The binder covered a mixed surface on a bacterial VOC family protein: an aspartate-rich loop, strands bearing valines and aromatic rings, and a scattering of lysines and arginines.

Target sequence: MHRSRLAAVVIDCQTSDVDAAAGFWSRALGWRVDPHDDPDGSRYRRLDTPASQPDVLVQAVEHPSRVHVDIETDDVEAEVRRLEALGARRVAQVKTWWVMEAPTGQRFCVVKPQRDDFADGANVWE

Starting antibody Fv: VH: EVQLVESGGGLVQPGGSLRLSCAASGFTFSSHLMNWVRQAPGKGLEWVGQIEKVLDTVTTHYAESVKGRFTISRDDSKNSLYLQMNSLKTEDTAVYYCARENRKHTGLDYWGQGTTVTVSS VL: DIVMTQTPLSLSVTPGQPASISCKSSQSLFPDEDLQLLNWVLQKPGQSPQRLIYEVLWRHSGVPDRFSGSGSGTDFTLKISRVEAEDVGVYYCMQDDSPLTFGQGTKLEIK

Predicted starting complex, target first:
Amino acid sequence: MHRSRLAAVVIDCQTSDVDAAAGFWSRALGWRVDPHDDPDGSRYRRLDTPASQPDVLVQAVEHPSRVHVDIETDDVEAEVRRLEALGARRVAQVKTWWVMEAPTGQRFCVVKPQRDDFADGANVWE
Amino acid sequence: EVQLVESGGGLVQPGGSLRLSCAASGFTFSSHLMNWVRQAPGKGLEWVGQIEKVLDTVTTHYAESVKGRFTISRDDSKNSLYLQMNSLKTEDTAVYYCARENRKHTGLDYWGQGTTVTVSS
Amino acid sequence: DIVMTQTPLSLSVTPGQPASISCKSSQSLFPDEDLQLLNWVLQKPGQSPQRLIYEVLWRHSGVPDRFSGSGSGTDFTLKISRVEAEDVGVYYCMQDDSPLTFGQGTKLEIK
């Protein structure tokens, strides 16, 4: 038995100017850039989303722009096995998380809990 | 502003013990993986170990050179990281830094000013 | 453990001239196209280490744009397009795929 849920939508922007990218998405979505998230702030920005919504991250990348999701879980190995049974495959383990690929080719991350309300908001799996 | 301040260094004899502390401020300490890194006089940087707490689970990892002798702990209610050093050797003489790991991208993004440990007869 | 090998170990540069530092890892640090686990750290004289570049390419906040990183897989390079007096110090490459390991350091001095 373990828990998981959608933690974040990550907007991967092919840019050298993450502030400009975050500014656009901030205005488009109506959420301010969170000034308290990461003081070094050079690669990514978090939008200040309501508690009822996942985190939204804007990240500078070198590859063509895309969107990916992060799934948070209290048991990364159990969640990876569950997702494999659904047809996903492992791509790489990085520190404490896995990069995976959906059957349709989308890359996503399986990470440890990122949000304070994880225990209250996560799905429970056998 | 992220700040990390180490303390507890000093002179100790071989075989002795010493406990280092690192006081953190300016960020949510409980959400970060924390590291100890040391630098012997005139030498390069050497990772000592790390500690992570996820929910109620604490995970530590140590360099082979200190495994079994050093213990890393944290008290998230006090925003503090600790290094208990036992069975100290002269080769443990170094400046000890605490360093924060970013959970969203890689790297030790902030370092303290260091505290000096001298192990000498 | 992943061994990080820096060359050169010492570098003496005339102000205004470029500098280049090489770092090789014993294993690939490129687990995914979004993630490259190589970082550069600078320790100025009498100071604690500070992050310079993370994930091969990205400057830490406040780092001047004369610093740039490149590379992939096992071969990485830090370049300084024009060395200034404030750039003096020891440069370390570091990988953070547990356990963390550092290169030997490259001491940069001004001629």

Binder residues are marked HC (heavy chain) or LC (light chain), unmarked residues belong to the target, and numbering is sequential along each chain. All structures and outcomes here were computed, and none was measured.

The first mutant of the starting design combined LC E33H in CDR-L1 with LC W58L and LC H60Y in CDR-L2. The glutamate had touched H63 and paired with R66, the tryptophan had lain against R43 and A60, and the histidine against D40. Predicted binding was greatly reduced. No reliable pose emerged, so the contacts could not explain the loss.

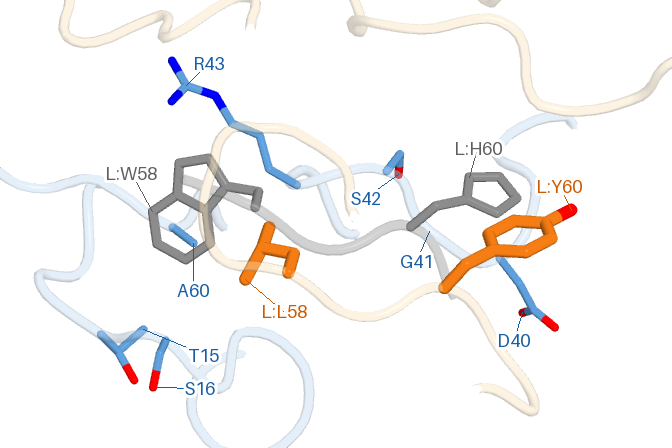
LC W58L and LC H60Y near D40, R43 and A60, with old side chains gray, new ones orange and target residues blue. The close-ups each come from a single predicted structure, whose polar contacts are dashed; the description keeps to bonds found in a majority of the models.

In CDR-H3, HC R103N replaced an arginine that grazed W97 and K112 to Q114, and HC Y110I a tyrosine resting on D40. Predicted binding was essentially unchanged, and the start remained the running best. The asparagine only brushed D37 and D38, and the isoleucine D40, suggesting that neither original side chain was essential.

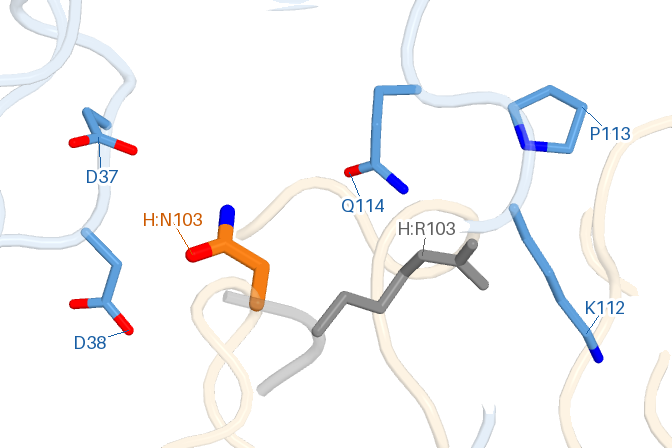
HC R103N with D37, D38 and K112 to Q114.

HC N102Y and HC K104Y put tyrosines in the same loop. The asparagine had hardly reached K95, while the lysine had paired with D37, touched Y44 and sat near the like-charged R46. The pair was predicted to be harmless but was not kept. HC Y102 hydrogen-bonded to D37 and HC Y104 lay against Y44 and L57, perhaps offsetting the lost salt bridge.

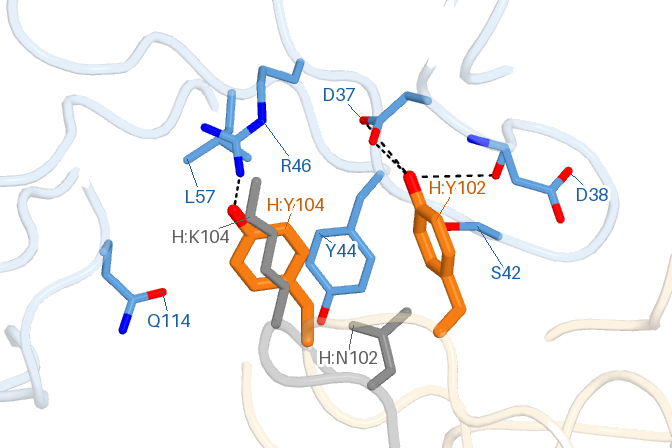
HC N102Y and HC K104Y with D37, D38, Y44 and L57.

The next mutant carried HC E101Y, LC D34Y and LC S61Y. The glutamate had paired with K95, the aspartate had bonded to R43, H63 and R66, and the serine had touched D40. Together they were predicted to be harmful. HC Y101 hydrogen-bonded to K95 and LC Y61 stayed on D40, but LC Y34 moved to A92, V94, V99 and R107, while LC D32 lost its pairing with R107. Giving up several salt bridges at once may have been the cost.

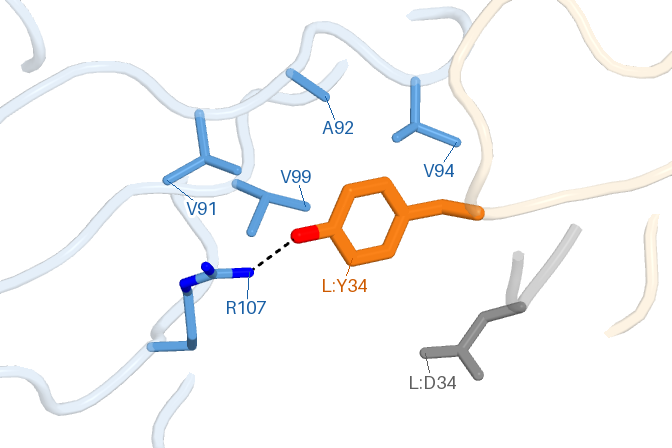
LC D34Y near A92, V94, V99 and R107, with the old binder laid onto the new pose.

LC D34T changed only that aspartate, which besides bonding to R43, H63 and R66 had sat near the negative D12. Predicted binding stayed about the same, and the replacement was set aside. Threonine merely skimmed R43, so the aspartate's bonds were apparently dispensable, or were balanced by repulsion from D12.

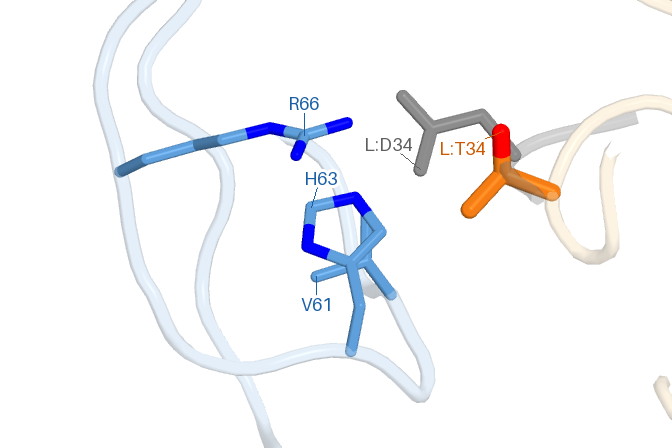
LC D34T with V61, H63 and R66.

LC E33D, LC W58L and LC D96G altered the glutamate beside H63 and R66, the tryptophan on R43 and A60, and a CDR-L3 aspartate paired with K95. The combination was predicted to be very harmful. Again there was no trustworthy pose. Both mutants with this problem shared LC W58L, which cast suspicion on it without isolating it.

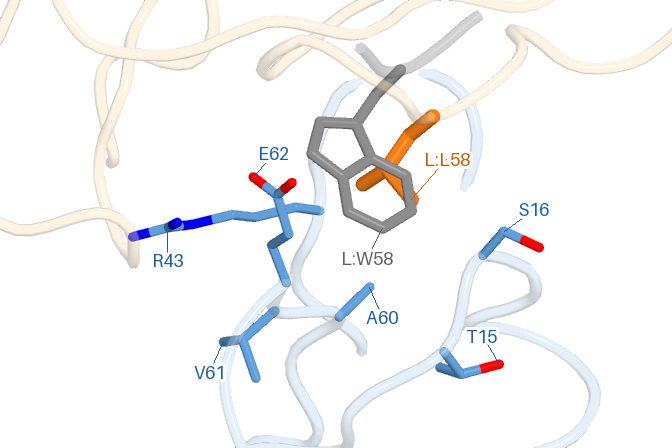
LC W58L with R43, A60, V61 and E62.

HC R103P replaced the loosely engaged arginine, and LC D32Y an aspartate that touched V99 and paired with R107. This left predicted binding unchanged, so the start was still the running best. The proline grazed W97 and the tyrosine lay on A92 and V99. LC E33 took up the pairing with R107, which may have compensated.

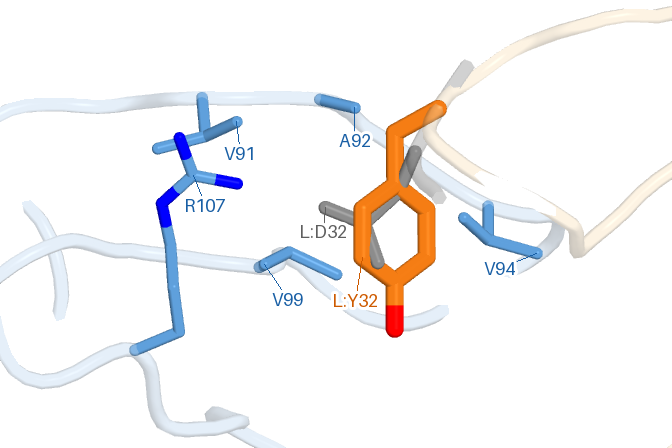
LC D32Y with A92, V99 and R107.

HC D56Q and HC D109N neutralized two aspartates. The first, in CDR-H2, had made no lasting target contact, and the second, in CDR-H3, had sat close to D38. Predicted binding was improved, and this mutant became the running best. HC N109 hydrogen-bonded to the backbone of G41, and LC H60 to that of D40. Less repulsion from the acidic loop was a plausible reason, although neither replacement was tested alone.

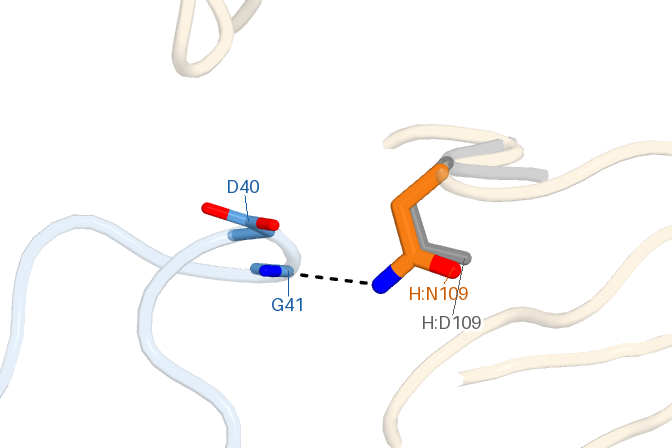
HC D109N with D40 and G41.

On that background came HC N102R, HC K104L and HC T106S. In the running best's pose, the asparagine had bonded to the G41 backbone, the lysine had paired with D70 while lying on W97 and V111, and the threonine had brushed K95. Predicted binding was greatly improved, and all three were carried forward. HC R102 formed a salt bridge with D37 and bonded to the D38 backbone, HC L104 settled against W97, V111 and Q114, and HC S106 remained marginal. The gain probably came from matching a positive charge to the acidic loop and a nonpolar side chain to a largely hydrophobic patch, though their shares were unknown.

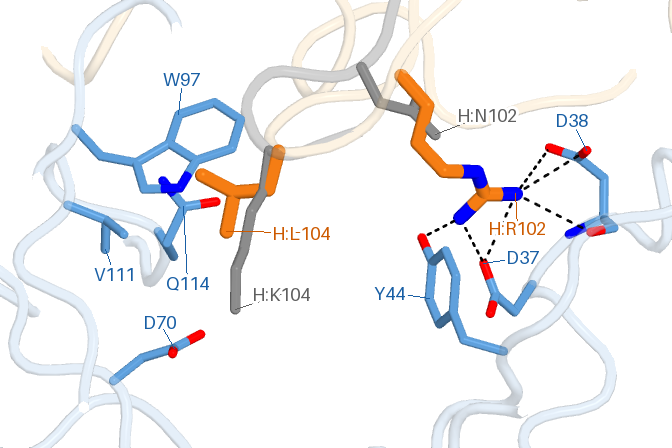
HC N102R and HC K104L with D37, D38, W97, V111 and Q114.

HC Y110E exchanged the tyrosine on D40 for an acid. It was predicted to be harmless, with no gain, and was not retained. The glutamate sat near D38, and HC R102 lost its backbone bond there. Evidently not every negative charge near this loop carried a clear penalty.

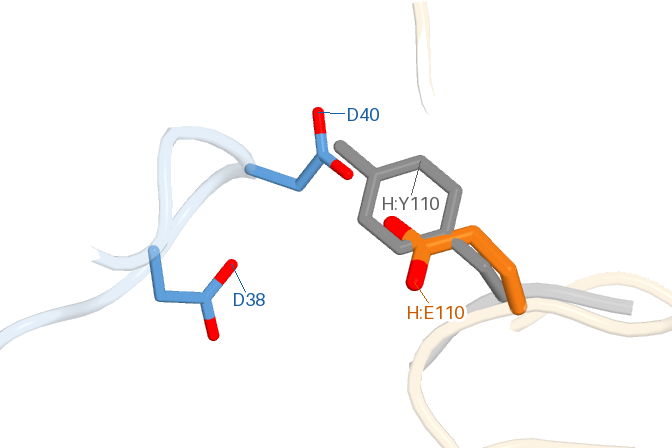
HC Y110E with D38 and D40.

LC V56L enlarged a CDR-L2 residue that had no stable contact with the target. The replacement was predicted to be helpful and joined the running best. Leucine made no stable contact either, so the interface offered no direct explanation.

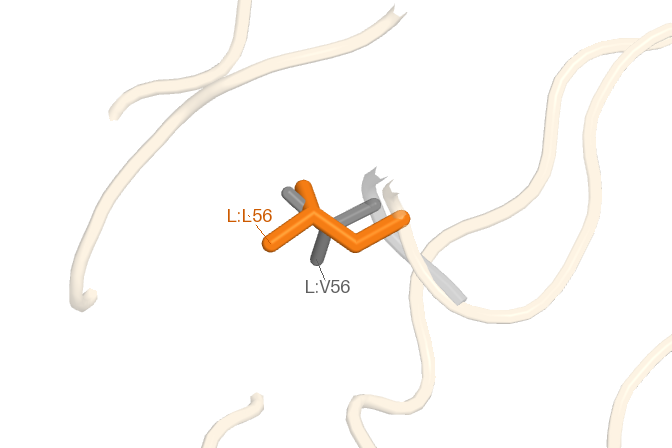
LC V56L, with no target residue close enough to be drawn.

HC L55Q and LC W58Q put glutamines in place of a CDR-H2 leucine on P113 and F118 and the tryptophan, which by then covered R43, A60 and V61. Predicted binding was sharply reduced. HC Q55 kept its neighbours and added a bond to the R115 backbone, whereas LC Q58 retained only R43. LC Y54 also rearranged its contacts, and LC D34 lost its bridge to R66. Removal of the broad indole ring seemed the likelier cause.

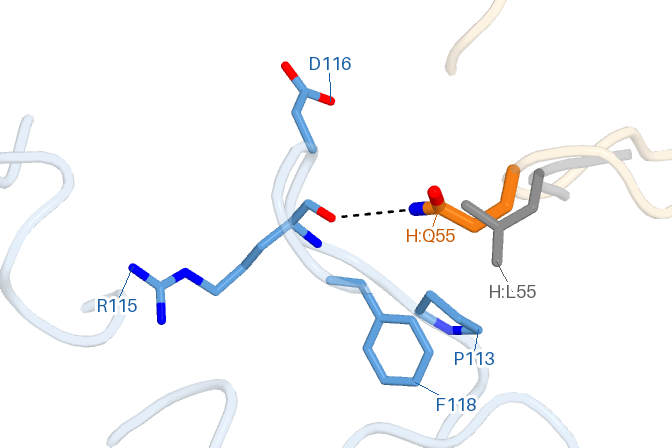
HC L55Q with P113, R115 and F118.

Another mutant combined LC L35W, LC W58Y and LC D96Y. The leucine had rested on V94 and W97, the tryptophan on R43, A60 and V61, and the aspartate had paired with K95. These were predicted to be strongly harmful. LC W35 additionally reached V99 and C109, but LC Y58 traded A60 and V61 for a hydrogen bond to E62, and LC Y96 scarcely met K95. HC H105 also lost its backbone hydrogen bond with K95. Poorer contact around A60 or K95 could have been responsible, as could the added bulk.

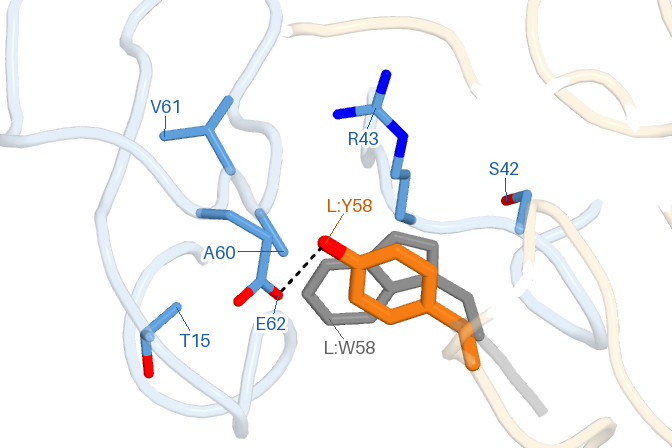
LC W58Y with R43, A60, V61 and E62.

HC S106G and LC L37Y changed two neighbours of K95: the serine had grazed it and the leucine had pressed against it. Predicted binding was much reduced. The glycine stayed peripheral and the tyrosine bonded to the K95 backbone, but the backbone bond between HC H105 and K95 disappeared again. The larger ring may have displaced it, or glycine may have loosened CDR-H3.

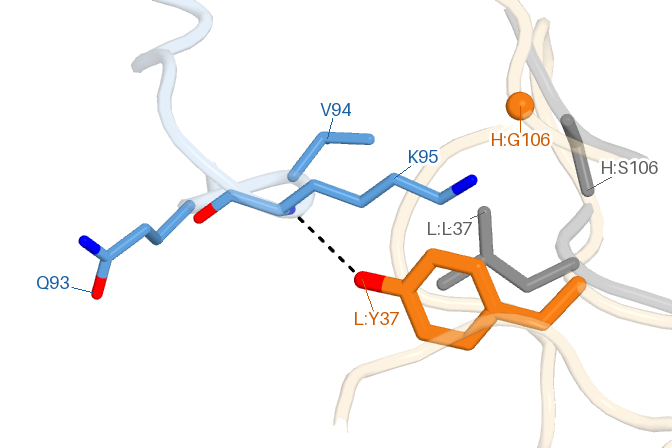
LC L37Y and HC S106G with Q93, V94 and K95.

The overall best design carried HC D56Q, HC N102R, HC K104L, HC T106S, HC D109N and LC V56L. Its predicted binding was greatly improved over the start, and its interface was modelled with confidence.

Final sequence: VH: EVQLVESGGGLVQPGGSLRLSCAASGFTFSSHLMNWVRQAPGKGLEWVGQIEKVLQTVTTHYAESVKGRFTISRDDSKNSLYLQMNSLKTEDTAVYYCARERRLHSGLNYWGQGTTVTVSS VL: DIVMTQTPLSLSVTPGQPASISCKSSQSLFPDEDLQLLNWVLQKPGQSPQRLIYELLWRHSGVPDRFSGSGSGTDFTLKISRVEAEDVGVYYCMQDDSPLTFGQGTKLEIK

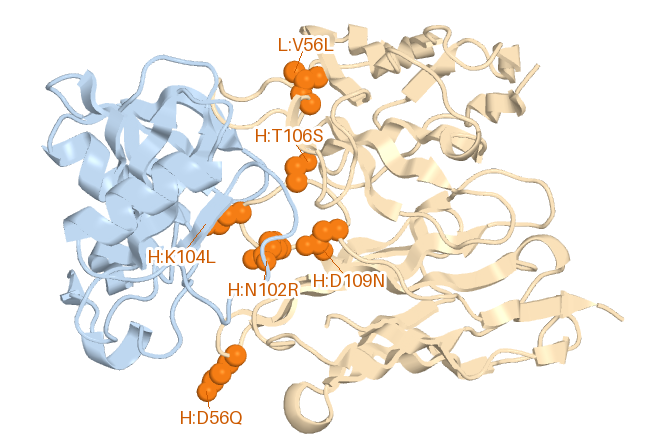
The whole final complex, with the target pale blue, the binder pale orange and side chains that differ from the start as orange spheres.

The predictions favored a CDR-H3 that matched both kinds of target surface: arginine at HC 102 and neutral asparagine at HC 109 facing the acidic loop from D37 to D40, with leucine at HC 104 on W97 and V111. These arrived in groups, so their individual value remained an inference. Leucine at LC 56 was favored on its own, for no visible reason.

The predictions also favored keeping tryptophan at LC 58 over R43, A60 and V61. Every mutant that replaced it fared far worse, although each carried other changes. Around K95, they favored retaining acids at HC 101 and LC 96, leucine at LC 37 and the backbone bond from HC H105. HC 103 and HC 110 tolerated varied side chains. The changes to avoid were shrinking LC W58, placing tyrosines around K95 and surrendering several salt bridges together, even when new contacts appeared in exchange.